# Editing a minibinder against Corynebacterium NusB

The target was the transcription antitermination protein NusB from Corynebacterium, and the starting design was a helical minibinder of 93 residues.

Target sequence: MPDHKRHGARYRARRRAVDILFEAETRDIDPVAIVEDRVELARNPNNAVAPVAQYTRDIISGAAERLDDLDDQIERFLDRDWELYRLPAVDRQILRVATWEILFNDEVDAAIAIANALEMATEYSGNQAPPYIHAMLDGIVQANSPDAPGDAVEESDQS

Starting design: MVFSKEDKKDFVRYIARIFEKARKGGEKFSPSEIDEILEYVRKFIDDPDDVEVLSRYLSQNLLREAAHYLAILFERAGLGFLAYLVREILREQ

Backbone model:
Amino acid sequence: MPDHKRHGARYRARRRAVDILFEAETRDIDPVAIVEDRVELARNPNNAVAPVAQYTRDIISGAAERLDDLDDQIERFLDRDWELYRLPAVDRQILRVATWEILFNDEVDAAIAIANALEMATEYSGNQAPPYIHAMLDGIVQANSPDAPGDAVEESDQS
Amino acid sequence: MVFSKEDKKDFVRYIARIFEKARKGGEKFSPSEIDEILEYVRKFIDDPDDVEVLSRYLSQNLLREAAHYLAILFERAGLGFLAYLVREILREQ
Repeated sequence: MPDHKRHGARYRARRRAVDILFEAETRDIDPVAIVEDRVELARNPNNAVAPVAQYTRDIISGAAERLDDLDDQIERFLDRDWELYRLPAVDRQILRVATWEILFNDEVDAAIAIANALEMATEYSGNQAPPYIHAMLDGIVQANSPDAPGDAVEESDQS
Repeated sequence: MVFSKEDKKDFVRYIARIFEKARKGGEKFSPSEIDEILEYVRKFIDDPDDVEVLSRYLSQNLLREAAHYLAILFERAGLGFLAYLVREILREQ
């Protein structure tokens, strides 16, 4: 019996999104175009292409629309001597998916986004990736917290 | 010319051994190892751009990227169990 955990549909949808973002970057093509191609191919069972879950499509559309914002946030929490493209390519895509959920998907708690990112990092990159991915995502959450004074116009006195 | 189910499993076990050797030893794939991997990949992947991407990752010794891309190719070919096996190679560090 395999020793891996069973994963629910939303985790698998996130994982598929990581795969699509990775392919898109590798081939230098629009990830939305990859989704459209896979949706069309999946219409014919002879093509042996799995259907693309709606949540995968939501992630890809959202990440493609906001890619610069996502990368800007991720870069702010890299160590000063690092560049985004020096990270392993798969880790970069995990960070993009999680950051999009944290910043732009109101339906997902930040803790859930982080937990799923760490599980994908363990599955895809091994034990060395989760600690730094965790630290970066925690930073992104904290800097963008509703409680942070710099995010909102305060209603009460400013003293 | 379609690989049998057993042939595909044997190929992935072979790939797993080569990737594991490279990971643990820190050795680059030799040109002959790369050619052998690509010869098998071409039997179920028709797009030469995909083969070129995999060739580039292998020659640059980018093991995680190569394994991840190969897993994507397996999934596109309807070989999801093989994709899982390839990803497991690098997850066990």

The binder sat mainly on its fourth helix, which lay across the target's Asp19, Phe22, Glu23 and Thr26. Its third helix also reached Phe22 and Thr26, while its fifth met the target's Glu123 and Tyr124. Every structure and binding outcome here was computed, not measured. Each candidate was compared with the incumbent, the best design up to that point.

## 1. Arginine 56 to glycine, tyrosine 69 to threonine

The binder's Arg56 grazed the target's Thr26, and Tyr69 rested against Phe22 and Thr26. Together, the edits produced a predicted loss in binding and left no reliable pose. Lost aromatic packing or a helix loosened by glycine could each be responsible.

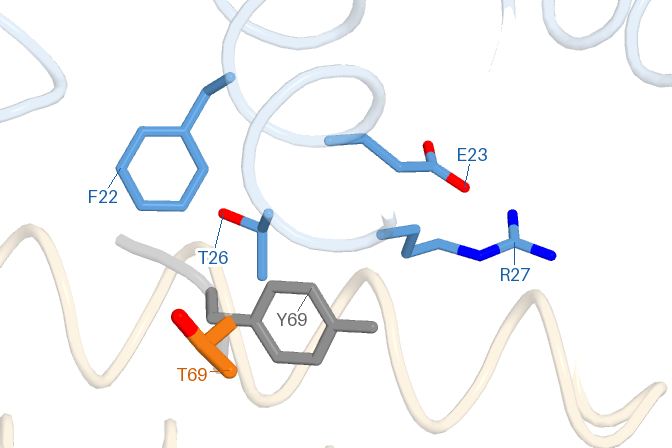
Tyrosine 69 to threonine near the target's Phe22, Glu23, Thr26 and Arg27, with the old side chain gray, the new one orange and target residues blue. The close-ups each come from a single predicted structure, whose polar contacts are dashed; the description keeps to bonds found in a majority of the models.

## 2. Glutamate 75 to aspartate

The binder's Glu75 lay near a like charge, the target's Asp19. The predicted call for aspartate was reduced binding, with an uncertain placement. The edit kept the negative charge, and aspartate is generally less comfortable in helices, which may have mattered.

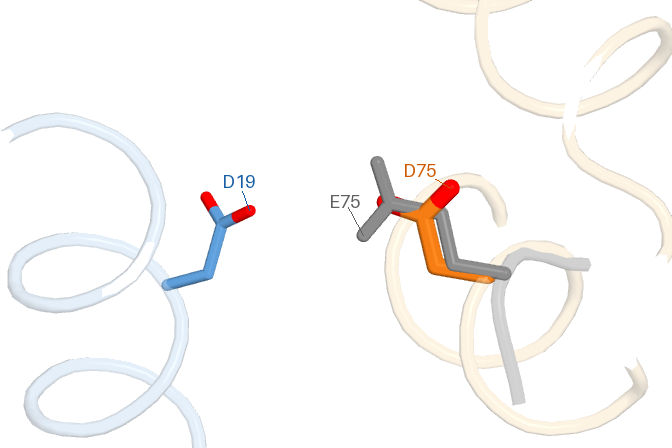
Glutamate 75 to aspartate, laid onto the earlier pose beside the target's Asp19.

## 3. Glutamate 92 to lysine

Glu92, on the binder's fifth helix, had no steady contact with the target. Lysine was predicted to make the binder more potent, and this candidate became the incumbent.

Lys92 made no steady contact either, but its neighbor Arg91 gained a salt bridge to the target's Glu123. Reversing the charge may have favored that pairing indirectly.

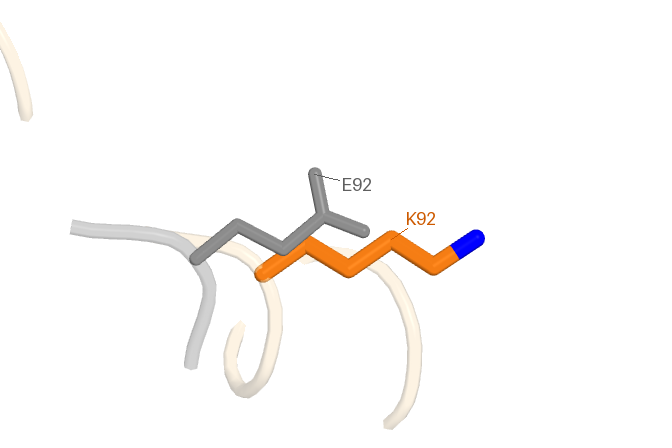
Glutamate 92 to lysine, with the old binder laid onto the new pose and no target residue close enough to draw.

## 4. Glutamate 75 to aspartate in the new incumbent

The binder's Glu75 now formed salt bridges with the target's Arg16 and Arg38 and packed against Arg38 and Val49. The aspartate variant's predicted binding was weaker than the incumbent's, and its pose was unresolved. Shorter reach might matter here, but poorer helix formation would fit both aspartate candidates.

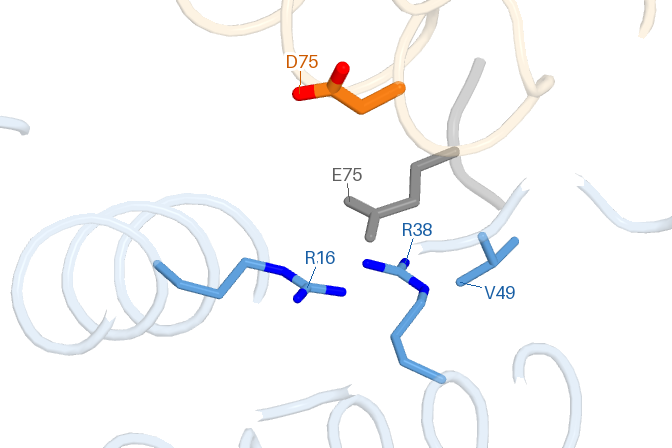
Glutamate 75 to aspartate near the target's Arg16, Arg38 and Val49.

## 5. Arginine 76 to histidine

The binder's Arg76 formed a salt bridge with the target's Glu23 and lay against Arg27 despite their like charges. Swapped in, histidine severely impaired predicted binding, and no dependable pose emerged. Shorter and mostly neutral, it probably could not replace the bridge.

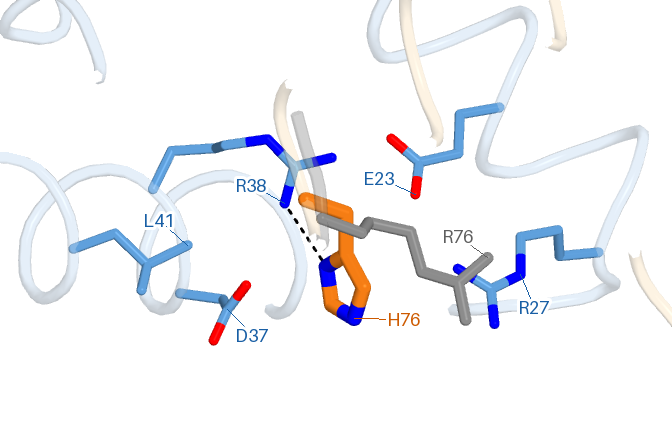
Arginine 76 to histidine among the target's Glu23, Arg27, Asp37, Arg38 and Leu41.

## 6. Arginine 64 to asparagine, arginine 76 to glutamate

The binder's Arg64 hydrogen-bonded to the backbone of the target's Tyr124 and touched Ser125, while Arg76 paired with Glu23. Adding both edits was expected to make binding much weaker. The complex could not be modelled with confidence, and the pairing hid each edit's share.

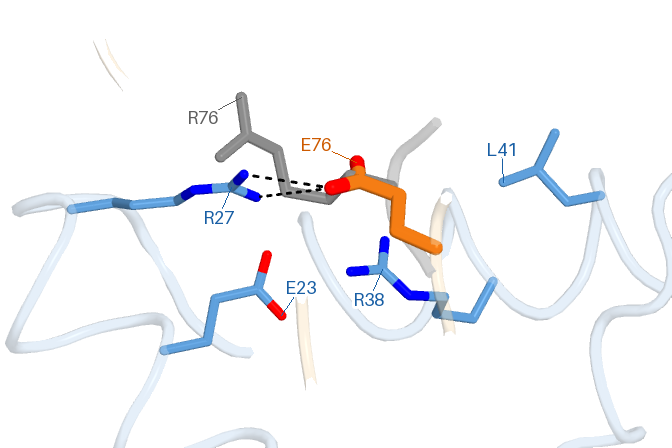
Arginine 76 to glutamate near the target's Glu23, Arg27, Arg38 and Leu41.

## 7. Arginine 76 to methionine

This edit again replaced the binder's partner for the target's Glu23. Methionine produced a predicted loss in binding, milder than histidine's, and no settled pose. Its long, flexible chain may have preserved some packing, though it cannot form a salt bridge.

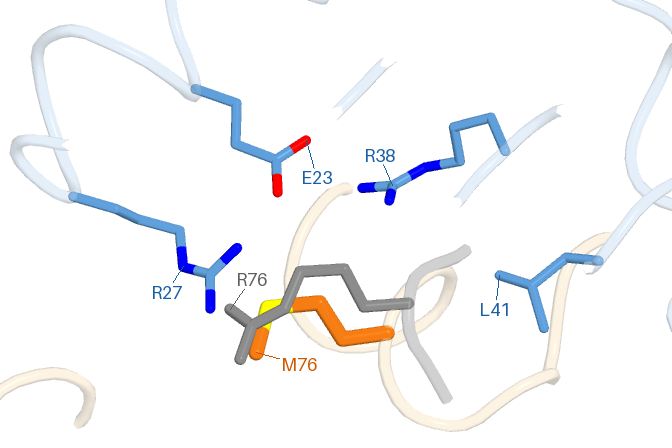
Arginine 76 to methionine near the target's Glu23, Arg27, Arg38 and Leu41.

## 8. Glutamate 75 to lysine, leucine 79 to phenylalanine

The binder's Glu75 bridged to the target's Arg16 and Arg38, and Leu79, in a loop, brushed Asn47. The predicted call was sharply reduced binding, without a trustworthy pose. Those arginines might repel lysine, but the bulkier phenylalanine could also have contributed.

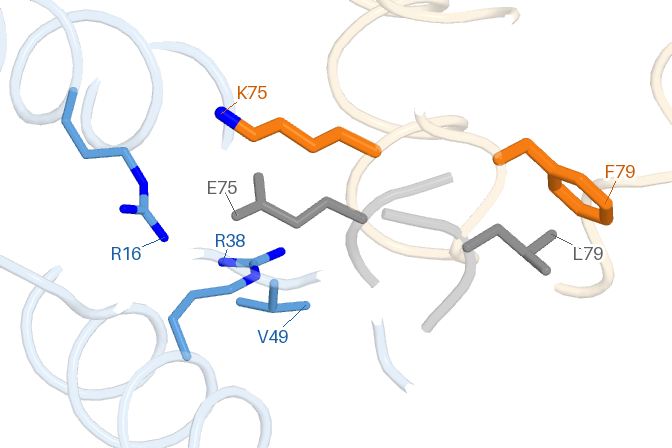
Glutamate 75 to lysine and leucine 79 to phenylalanine, with the target's Arg16, Arg38 and Val49.

## 9. Arginine 76 to glutamate

Here the binder's Arg76, paired with the target's Glu23, was the only residue edited. Glutamate was predicted to leave the binder far less potent, with its position unclear. This edit alone thus sufficed for a large loss, probably by turning attraction to Glu23 into repulsion.

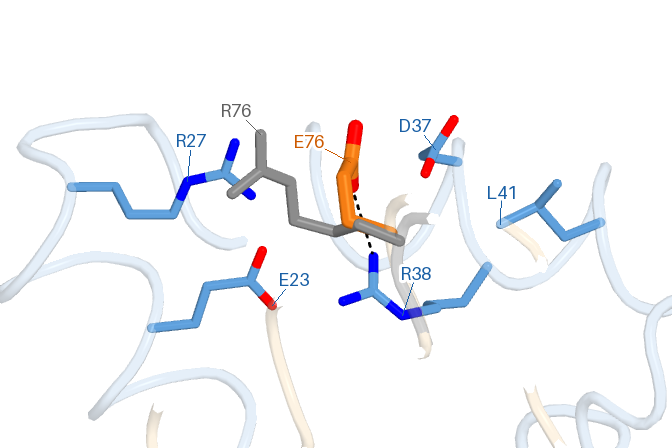
Arginine 76 to glutamate among the target's Glu23, Arg27, Asp37, Arg38 and Leu41.

## 10. Histidine 68 to glycine

The binder's His68 hydrogen-bonded to the target's Asp19 and nestled against Phe22, Val90 and Tyr124. The glycine variant's modelled binding was far weaker, and it found no convincing pose. Removing the ring likely emptied a central niche, and glycine may also have destabilized the helix.

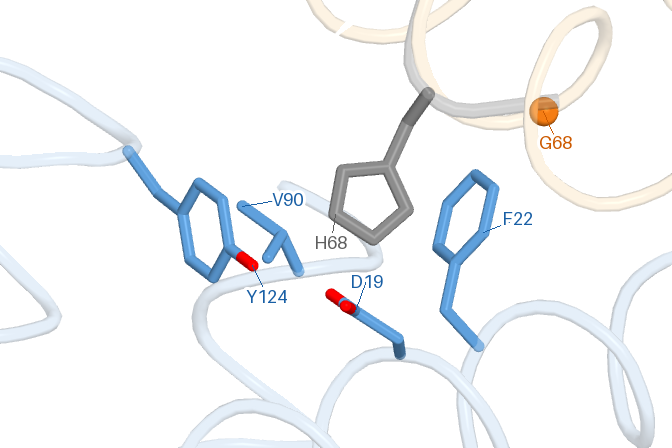
Histidine 68 to glycine beside the target's Asp19, Phe22, Val90 and Tyr124.

## 11. Arginine 91 to aspartate

The binder's Arg91 packed against the target's Glu123 and formed a salt bridge with it, close to the positive Arg15. Aspartate greatly impaired predicted binding and left the placement in doubt. A negative charge facing Glu123, in place of the bridge, is the likely cause.

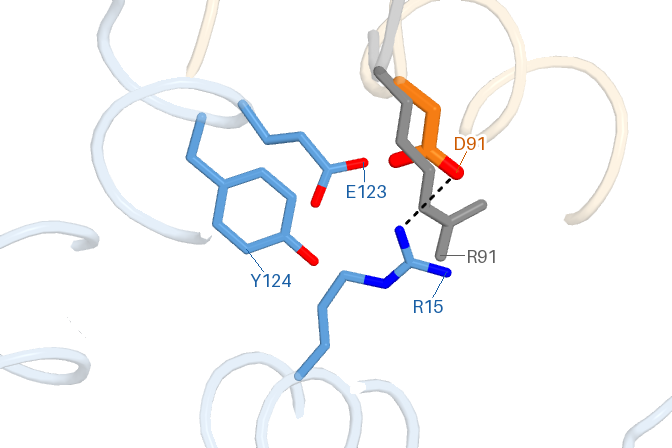
Arginine 91 to aspartate near the target's Arg15, Glu123 and Tyr124.

## 12. Leucine 62 to glutamate, tyrosine 84 to glutamate

Neither the binder's loop residue Leu62 nor its fifth-helix Tyr84 touched the target steadily. Adding the two glutamates was expected to make binding tighter, and both were carried forward. They made no steady contacts themselves, so the interface did not explain the gain.

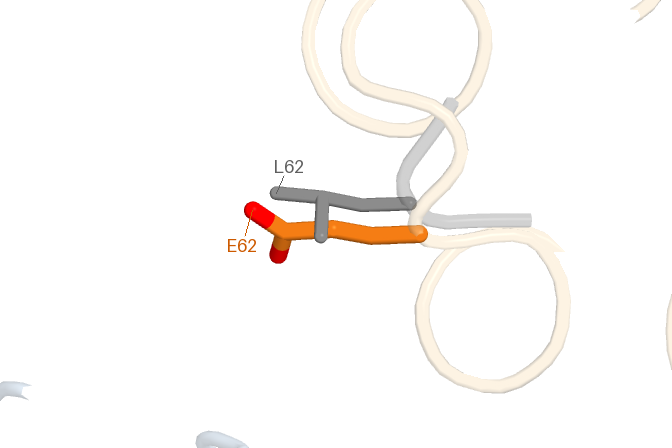
Leucine 62 to glutamate, with no target residue close enough to draw.

## 13. Alanine 71 to histidine, isoleucine 72 to valine

The binder's Ala71 had no lasting contact, while Ile72 packed against the target's Phe22 and Glu23. Introduced together, the edits produced a predicted gain in binding and became part of the incumbent.

His71 hydrogen-bonded to the target's Asp19, and the smaller Val72 kept only Glu23. The binder's Arg87 settled against the target's Arg15 despite their like charges, while Glu75 lost its bridges to Arg16 and Arg38 and lay near Asp19. The new hydrogen bond may have helped, but neither edit was tested alone.

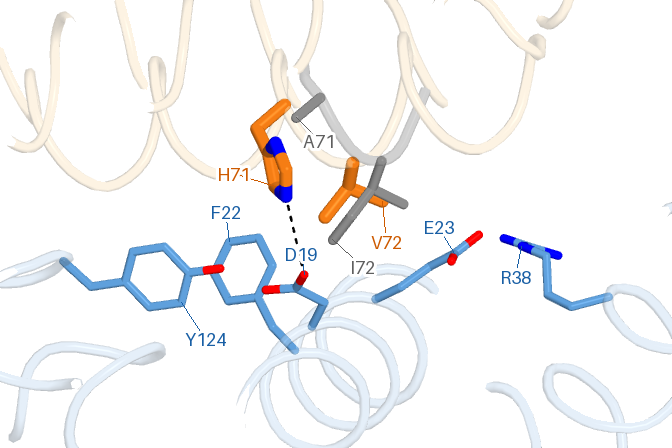
Alanine 71 to histidine and isoleucine 72 to valine, with the target's Asp19, Phe22, Glu23, Arg38 and Tyr124.

## 14. Arginine 87 to tyrosine, arginine 91 to glycine

The binder's Arg87 bridged to the target's Asp3 and lay against Arg15, Glu123 and Tyr124, while Arg91 bridged to Glu123. The predicted call was greatly reduced binding.

Tyr87 still packed against Glu123 and Tyr124, but Gly91 made no steady contact. Packing apparently could not make up for the lost salt bridges, though the edits' effects were not separated.

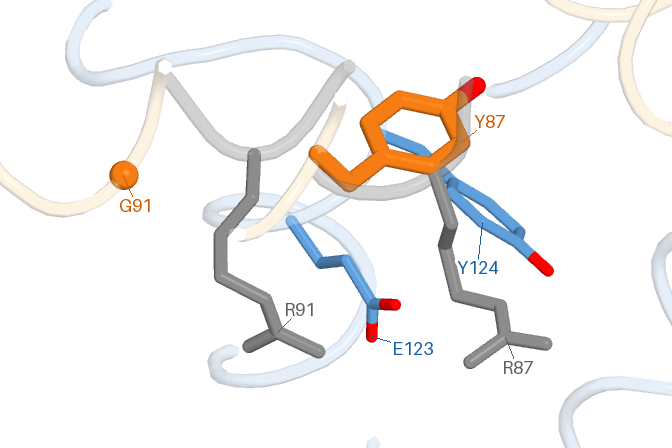
Arginine 87 to tyrosine and arginine 91 to glycine near the target's Glu123 and Tyr124, with the old binder laid onto the new pose.

## 15. Valine 53 to isoleucine

Val53, on the binder's third helix, only skimmed the target's Thr26. Isoleucine was predicted to render the binder more potent and was kept.

Ile53 packed against Thr26, its extra carbon plausibly closing a small gap. The binder's Glu75 also no longer sat near the target's Asp19.

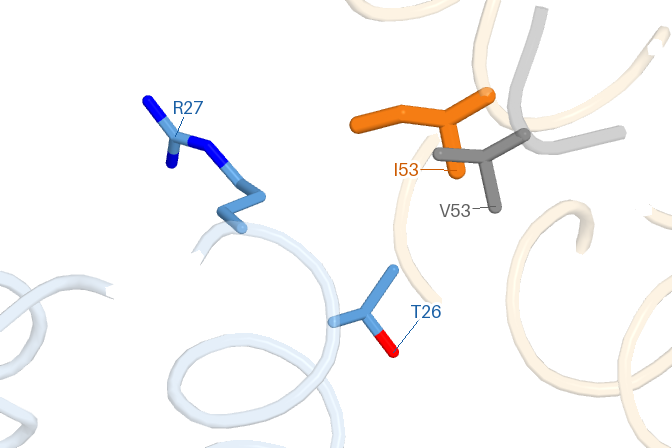
Valine 53 to isoleucine beside the target's Thr26 and Arg27.

## 16. Isoleucine 15 to leucine, arginine 76 to asparagine

The binder's Ile15 had no steady target contact, while Arg76 bridged to the target's Glu23 and lay against Arg38. This candidate's predicted binding was far weaker than the incumbent's.

Leu15 stayed off the interface, and Asn76 hydrogen-bonded to Glu23 and Arg38. Elsewhere, the binder's His71 gained a hydrogen bond to the target's Tyr124 and Val72 touched Asp19, but Tyr69 lost Arg27. The missing salt bridge fits the other results at position 76, although a role for Leu15 could not be excluded.

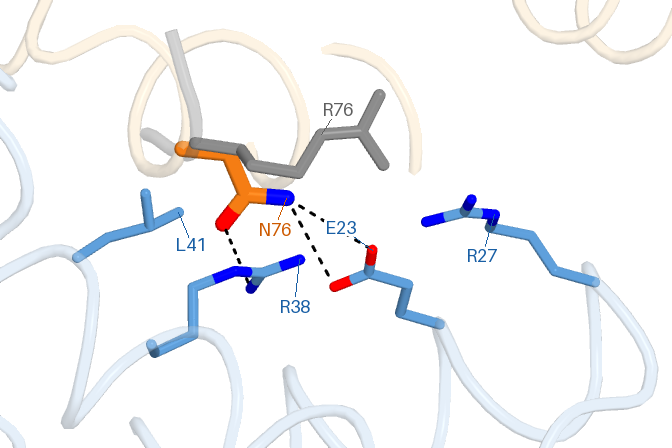
Arginine 76 to asparagine near the target's Glu23, Arg27, Arg38 and Leu41.

## What this target wants

The best design was candidate 15, carrying Ile53, Glu62, His71, Val72, Glu84 and Lys92. Its modelled interface was confident, and its predicted binding was far better than the starting design's.

Final design: MVFSKEDKKDFVRYIARIFEKARKGGEKFSPSEIDEILEYVRKFIDDPDDVEILSRYLSQNELREAAHYLHVLFERAGLGFLAELVREILRKQ

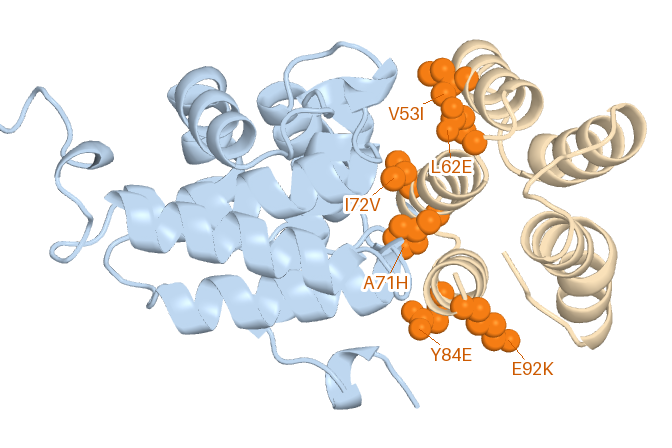
The final complex, with the target pale blue, the binder pale orange and side chains that differ from the start as orange spheres.

The predictions favored rings around the target's Phe22. The binder's His68 packed there while hydrogen-bonding to Asp19, and Tyr57 and Tyr69 covered both Phe22 and Thr26, although neither tyrosine was tested alone. Isoleucine at binder position 53 added packing on Thr26, and His71, introduced with Val72, gave Asp19 another partner.

On either side of this center, the predictions favored long, positive side chains: the binder's Arg76 for the target's Glu23, and Arg91, supported by Arg87, for Glu123. They disfavored glycine at binder position 68, acids at 76 or 91, and every neutral replacement tried at 76. Glutamate was preferred to aspartate at 75, even though its salt bridges did not persist.